# Designing a minibinder against a bacterial acyl-CoA thioesterase

The target is a bacterial acyl-CoA thioesterase, with this sequence: MLSYIDQAGAVAAKRVTDHTIVTVSMKEVIFKKPVYVADLISFYACVTNIGRTSIRVHVWVEAERSKLPRETVPVTEAEVVFVCVDKDGNSIPVES

The starting minibinder is: SIRLRVRVYEKNGQLIAEIKLQWPPNDDEAAERILYRFIRIGFKLAARLMKKGPKDVDEILDGVEDDEELERIIERVLQ

Backbone model:
């Protein structure tokens, strides 16, 4: 699940830059409810802040249960921070 | 049933990517490999849509087998 959260965050982060990005933190990871077989899983990602070299993305995950009544429950919520880097791994401005 | 759905939409001035898929139909290894493939395909499509900027895209992907088919879908949606 953590690798999927990181990937979903990168989807949103890549909108604001063509630079290579690296994950520098994953904060406020909250595992609310489990995922079960046959659930419909939705990954949501949205950029919440753009700093000089960093991009903050909010990722949240919901599951729609396959059994009736079909309820949707929160699964996971996290803040993921990416940093733009050059080919040597040095941080660079998002807009450059 | 939905195998893979990718949406990109705007809410309150923010662009949101949604990747929706069915968690494995059973707990065997084959189902997990199918899930991994769909997640990879869905995230790749979502990344391309987020970058190109269509504001209201809703794609349902069923039976996508390889990257060449995915690239054709991406080209169609971005036109």
């Amino acid at each position: 699940m953590l690798s999927y959260i990181d990937q979903a965050g990168a989807v949103a982060a890549k909108r604001v830059t063509d630079h290579t990005i690296v994950t520098v933190s994953m904060k406020e990871v909250i595992f609310k409810k489990p995922v079960y077989v046959a659930d419909l899983i939705s990954f949501y990602a949205c950029v919440t802040n753009i700093g000089r070299t960093s991009i903050r993305v909010h990722v949240w995950v919901e599951a729609e249960r396959s059994k009736l009544p079909r309820e949707t429950v929160p699964v996971t919520e996290a803040e993921v921070v990416f940093v733009c880097v050059d080919k040597d791994g040095n941080s660079i401005p998002v807009e450059s | 049933s939905i195998r893979l759905r990718v949406r990109v939409y705007e809410k309150n001035g923010q662009l949101i990517a949604e990747i929706k898929l069915q968690w494995p139909p059973n707990d065997d290894e084959a189902a997990e490999r199918i899930l991994y493939r769909f997640i990879r395909i869905g995230f790749k499509l979502a990344a391309r849509l987020m970058k190109k900027g269509p504001k209201d895209v809703d794609e349902i992907l069923d039976g996508v087998e390889d990257d060449e088919e995915l690239e054709r879908i991406i080209e169609r949606v971005l036109q």

All structures and effects on binding described here are computed by a predictive model, and none is measured.

## The binder's pairing strand

What happens when the binder's second strand takes Q14R, A17V, K20R and L21A?

Result: The variant ranks worse than the start, which remains the working design. Originally, A17 and L21 form backbone hydrogen bonds with target A45 and I41, pairing strand to strand, while Q14 and K20 rest against target C46 and L40. The variant cannot be placed reliably, so which change does the harm is unknown.

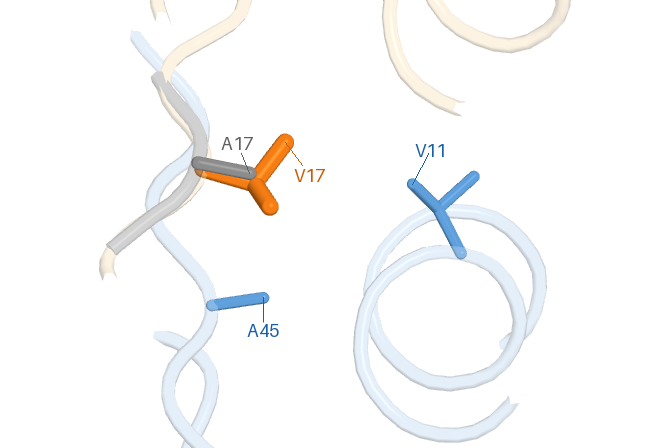
A17V is shown near target V11 and A45, with the old side chain gray, the new one orange and target residues blue. These views use one predicted model apiece and draw its polar contacts as dashes; the text goes by what most predictions agree on, which may be fewer bonds.

How does the binder fare with L15M, E18I, Q22E and P25D?

Result: Predicted binding is greatly reduced. In the working design, L15 touches target R15, Q22 touches target A38, and loop residue P25 grazes target V37. E18 lies against target Y44 and hydrogen-bonds to it. An isoleucine side chain cannot make that bond, which may contribute, although the new contacts are uncertain.

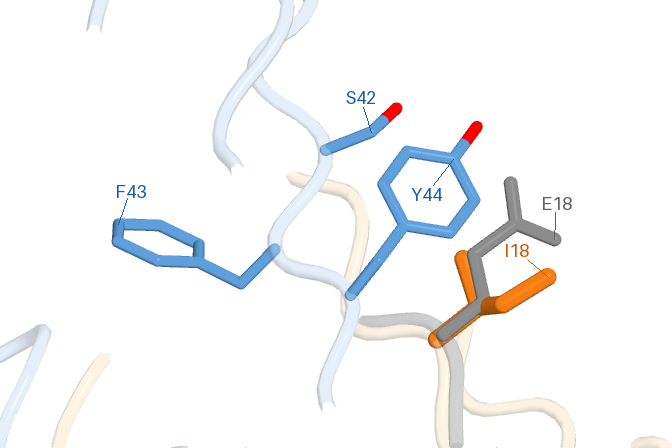
E18I is shown with target S42, F43 and Y44.

What if two strand residues trade places, through L21W and W23L?

Result: Predicted binding is essentially unchanged, and the variant is not kept. W21 retains the backbone bond to target I41 and adds packing against target I41 and F43. L23 keeps the backbone bonds to target A38 and D39 but loses the tryptophan's reach to target Y4. Elsewhere, Q14 gains a hydrogen bond to target V47 and K51 loses one to target T17. These gains and losses may cancel.

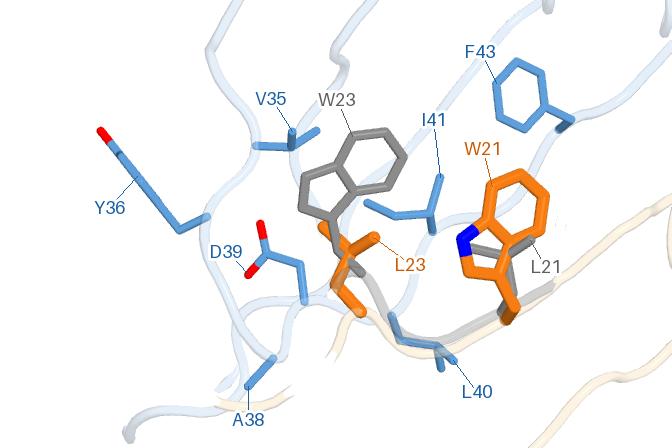
W23L and L21W appear beside target V35, A38, D39, I41 and F43.

What comes of combining L15P, K20A, L21Y and N26Q?

Result: This variant is far inferior by the score, with no dependable position on the target. Before the changes, L15, K20 and L21 meet target R15, L40 and I41, and loop residue N26 only brushes target V37. Proline restricts the backbone and lacks an amide hydrogen, so L15P may distort the strand.

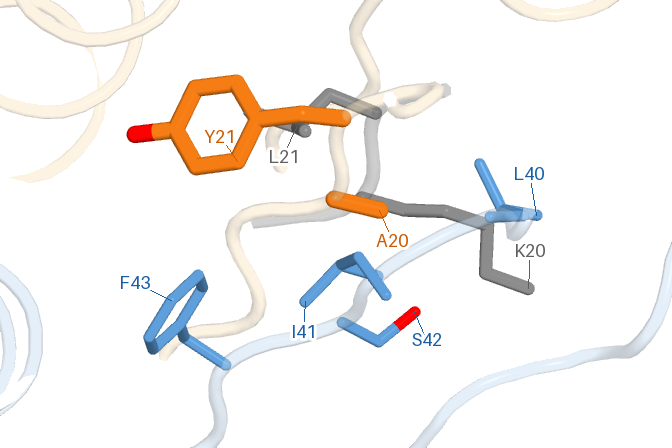
L21Y and K20A are drawn with target L40, I41, S42 and F43.

How does L15P do when paired with E18Y?

Result: It ranks worse, and its placement is again unclear. Besides replacing the leucine beside target R15 with proline, the variant puts a bulky ring where glutamate bonds to target Y44. Either change could account for the loss.

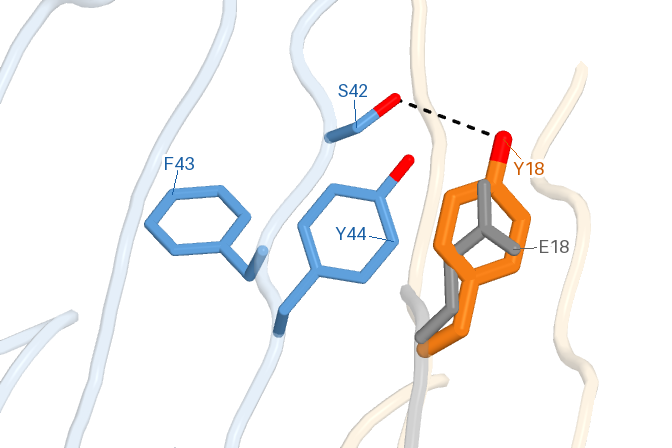
E18Y appears with target S42, F43 and Y44.

## The binder's helix and the strands beside it

What is the effect of Q14R and Q22R in the strand, with A46L and M50E in the first helix?

Result: Predicted binding is reduced, and no trustworthy complex emerges. In the working design, Q14 and Q22 touch target C46 and A38, A46 sits against target V11, and M50 spans target V11, A12 and R15. A larger residue at 46 may crowd this mostly nonpolar patch of target helix, and a charge at 50 may be costly to bury.

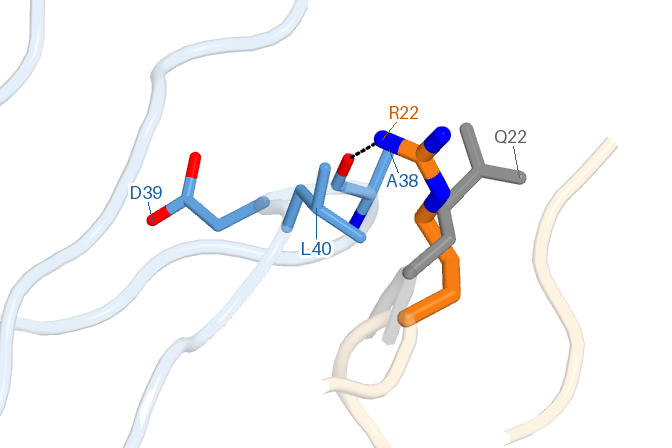
Q22R is shown beside target A38, D39 and L40.

What if only the helix changes, with A47S and M50G?

Result: The variant is inferior by the score, and its contacts cannot be read reliably. A47 and M50 both normally cover target V11. Serine adds polarity there, while glycine removes the long side chain and tends to loosen helices, so poorer nonpolar packing is a plausible cause.

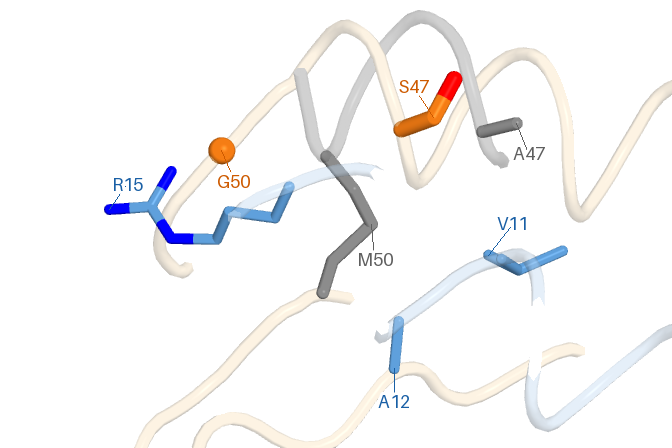
M50G and A47S are shown near target V11, A12 and R15, with the variant laid onto the working design's pose.

How do E18L, I19V, W23M and P25I perform together?

Result: They rank far worse. The original residues supply the E18 bond to target Y44, the I19 backbone bond to target F43, W23 packing against target Y4, V35, D39 and I41, and a glancing P25 contact with target V37. The new arrangement is unresolved, though this is another unfavorable variant lacking E18.

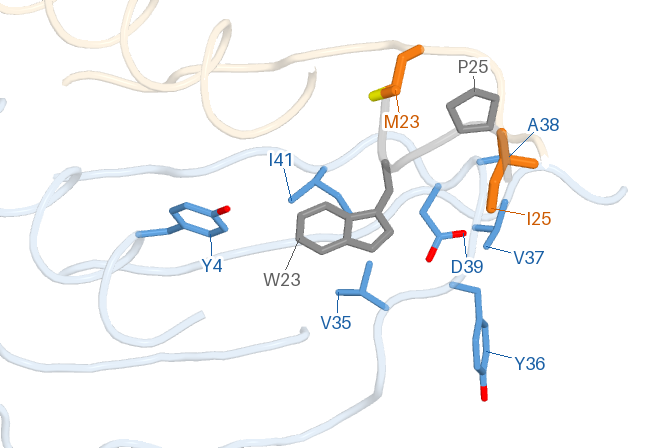
W23M and P25I, overlaid on the working design's pose, appear with target Y4, V35, V37, D39 and I41.

What do Y9N, in the first strand, and Q14A, in the second, do?

Result: Predicted binding is sharply reduced, and the model finds no convincing fit. Y9 scarcely reaches target Y44, and Q14 leans on target C46. Such modest contacts do not explain so large a drop. The tyrosine might instead support the binder's own fold.

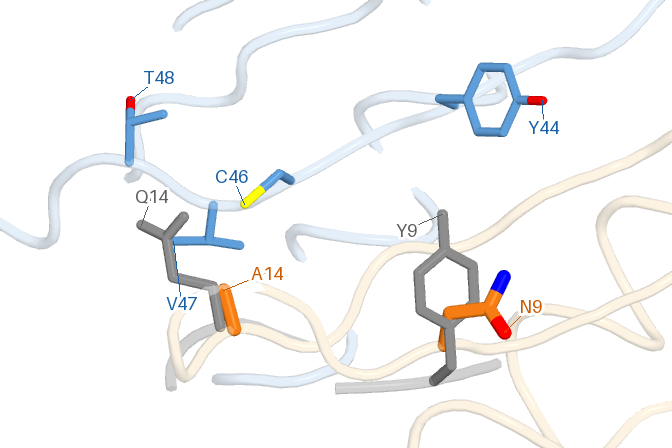
Q14A and Y9N are drawn with target Y44, C46, V47 and T48.

## The ends and middle of the pairing strand

What follows from Q14R and W23L, at opposite ends of the strand?

Result: The variant ranks better and becomes the working design. R14 rests on target C46 as glutamine does. L23 packs against target A38, D39 and I41, giving up contact with target Y4 and V35 and the backbone bond to target A38.

Along the strand, I19 now touches target F43, K20 bonds to target S42, and Q22 trades packing on target A38 for a bond to the target D39 backbone. K51 loses its bond to target T17. The strand may be seated better, but neither change earns the credit alone, and both appear in earlier variants that bring no gain.

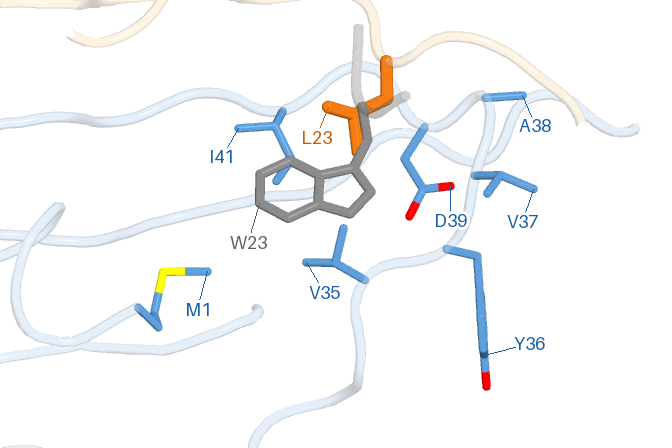
W23L is shown among target M1, V35, A38, D39 and I41.

How does this working design respond to K20F and G53W?

Result: It becomes far inferior by the score, with no reliable placement. K20 lies on target L40 and bonds to target S42, a polar link that a phenylalanine side chain cannot supply. G53 barely meets target R15, and tryptophan there might crowd the target or strain the binder's loop.

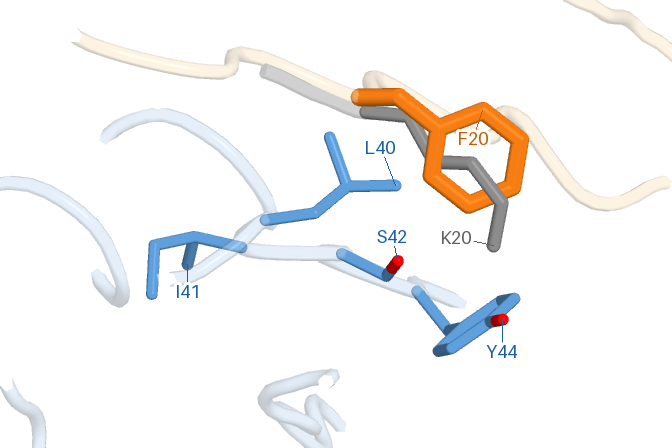
K20F appears with target L40, I41, S42 and Y44.

What about R14M, I19T, P24G and F43G?

Result: Predicted binding is greatly reduced. In the working design, R14 touches target C46, while I19 and P24 make backbone bonds to target F43 and A38. The binder's own F43 nestles among target Y4, Q7, A8 and F43. Removing that ring probably leaves a cavity, though the variant's structure is too uncertain to confirm it.

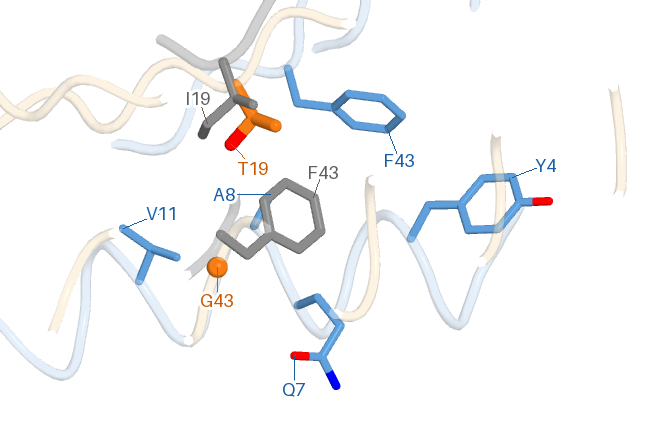
Binder changes F43G and I19T are shown with target Y4, Q7, A8, V11 and F43.

Where do I16R and G53A leave the design?

Result: It ranks far worse, without a clear bound arrangement. I16 packs against target C46 and W60, a nonpolar surface likely to suit isoleucine better than charged arginine. G53 hardly touches target R15, but lost loop flexibility could also matter.

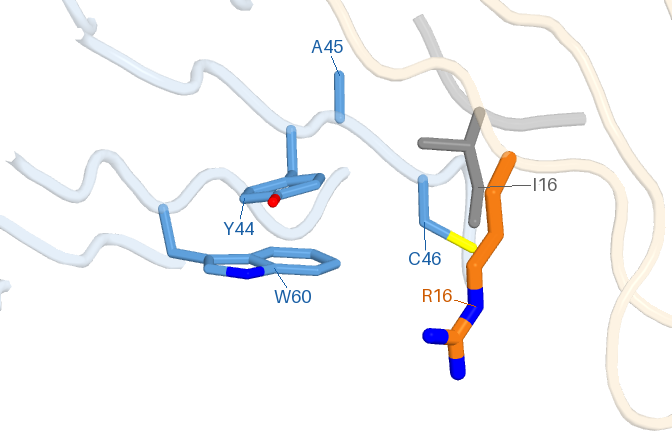
I16R is drawn beside target Y44, A45, C46 and W60.

## The surfaces around target Y4, V11 and L40

What happens with I19V in the strand and Y36D in the helix?

Result: Predicted binding is improved, and both changes join the working design. V19 keeps the backbone bond to target F43 but no longer packs against it. At binder position 36, ring packing against target Y4 gives way to a hydrogen bond. Aspartate is a good partner for a tyrosine hydroxyl, which may explain the gain, although neither change is tested alone.

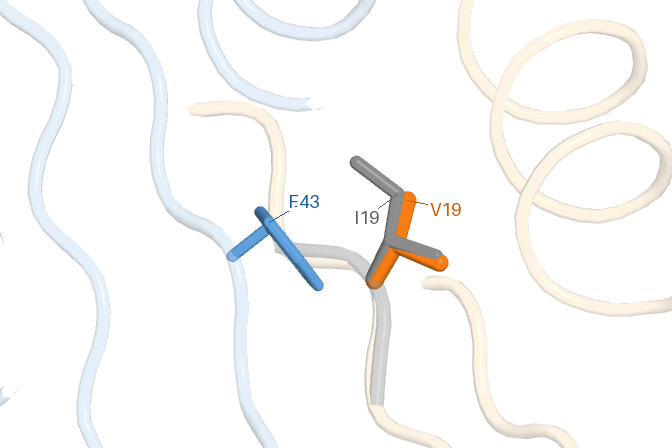
I19V is shown next to target F43.

How do the binder changes K20Q and F43T fare?

Result: The variant is inferior by the score. Q20 preserves the contact with target L40 and the bond to target S42, and also packs against that serine. T43 reaches target Q7 and V11 but loses the ring's contacts with target Y4, A8 and F43. The less completely filled pocket is the likelier cause.

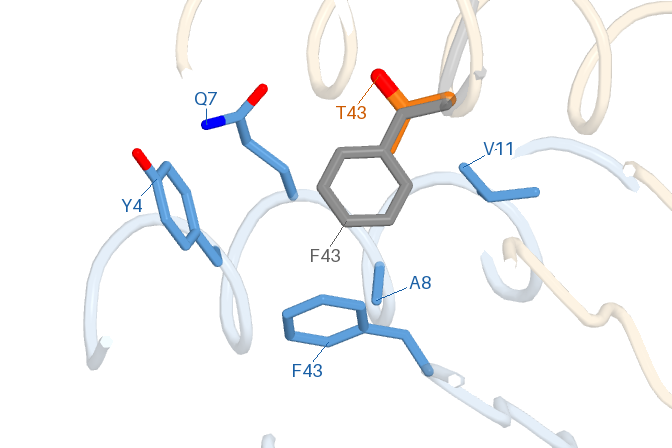
Binder change F43T appears with target Y4, Q7, A8, V11 and F43.

What is the outcome of L21A, Q22R, D28S and M50L?

Result: This combination ranks far worse. A21 keeps the backbone bond to target I41, and position 28 still only skims target V37. R22 keeps a bond to the target A38 backbone, loses one to target D39 and gains packing on target L40. K20 gains packing on target S42, and L23 a backbone bond to target A38.

L50 still touches target R15 but lacks methionine's hydrogen bond to it and its contact with target A12. That loss, perhaps with the smaller side chain at 21, may outweigh the gains.

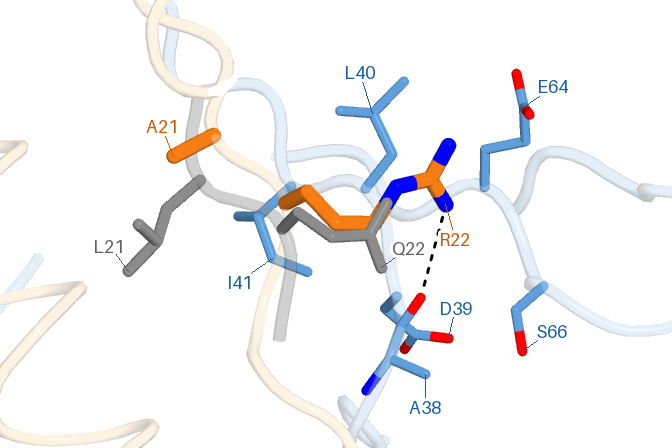
Q22R and L21A are drawn with target A38, D39, L40, I41, E64 and S66.

What do K20Q, Q22R, N26S and L35Y do together?

Result: The variant is superior by the score and becomes the working design. Q20 maintains lysine's contacts with target L40 and S42. R22 bonds to the backbone of target A38, no longer to target D39, and lies against target A38 and L40. Like their predecessors, S26 grazes target V37 and Y35 rests on target Y4.

Nearby, L23 exchanges packing on target D39 for target V35 and regains its backbone bond to target A38. A closer fit at this end of the strand is plausible, but the credit cannot be divided.

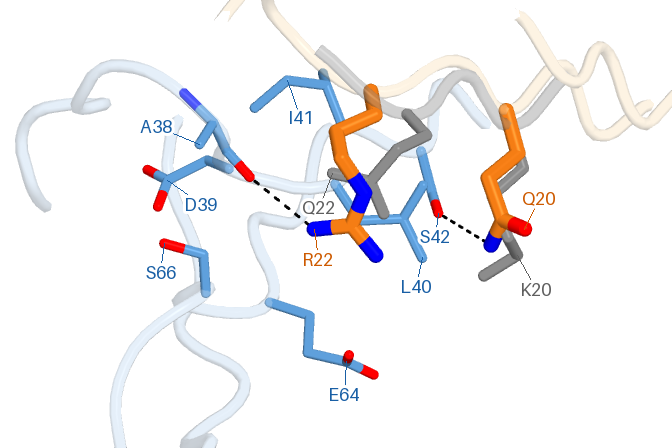
Q22R and K20Q are shown with target A38, D39, L40, S42, E64 and S66.

What if M50L is paired with the loop change P54V?

Result: Predicted binding is reduced, so neither is kept. Position 54 has no lasting target contact either way. L50 touches target V11 and R15 but loses target A12 and the hydrogen bond to target R15, while A46 loses contact with target V11. Branched leucine seems to fit here less well than long, flexible methionine, though an effect of P54V on the loop remains possible.

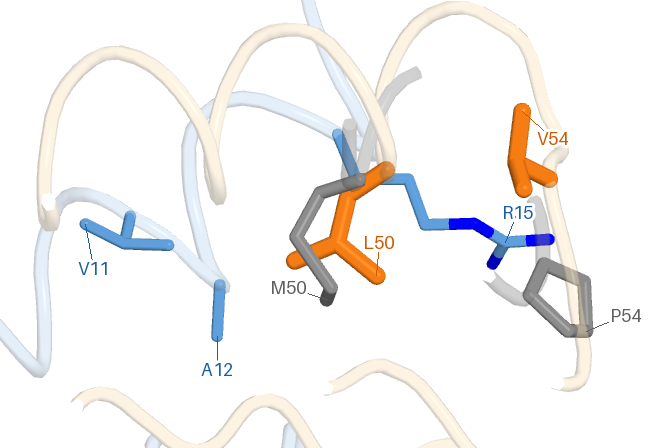
M50L and P54V appear with target V11, A12 and R15.

## The whole interface

The best design carries Q14R, I19V, K20Q, Q22R, W23L, N26S, L35Y and Y36D. It ranks far better than the start, and its interface is predicted with confidence.

Its sequence is: SIRLRVRVYEKNGRLIAEVQLRLPPSDDEAAERIYDRFIRIGFKLAARLMKKGPKDVDEILDGVEDDEELERIIERVLQ

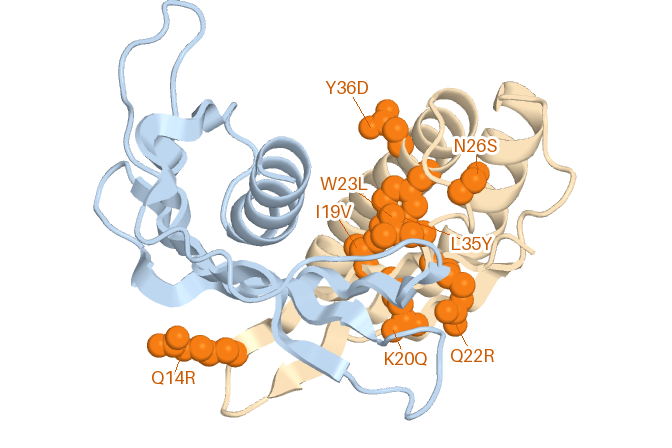
The final complex shows the target in pale blue and the binder in pale orange, with side chains that differ from the start as orange spheres.

What does this target want from a binder?

The predictions favor a strand whose backbone pairs, at binder positions 17, 19, 21 and 23, with target A45, F43, I41 and A38/D39. Along it, they favor nonpolar I16 against target C46 and W60, E18 bonding to target Y44, and a long polar residue at 20 for target S42. Arginine at 22 and leucine at 23 suit the region around target A38.

On the binder's helix, they favor a large aromatic ring at 43, small nonpolar residues at 46 and 47 over target V11, and methionine at 50. Y35 and I39 pack against target Y4, D36 hydrogen-bonds to it, and K51 forms a salt bridge with target D18.

The predictions disfavor variants with proline within the strand, charge at 16 or 50, alanine at 21, bulky rings at 20 and 53, or replacements of binder Y9, E18, F43 or M50. Every variant combines changes, so each of these single-position preferences is an inference.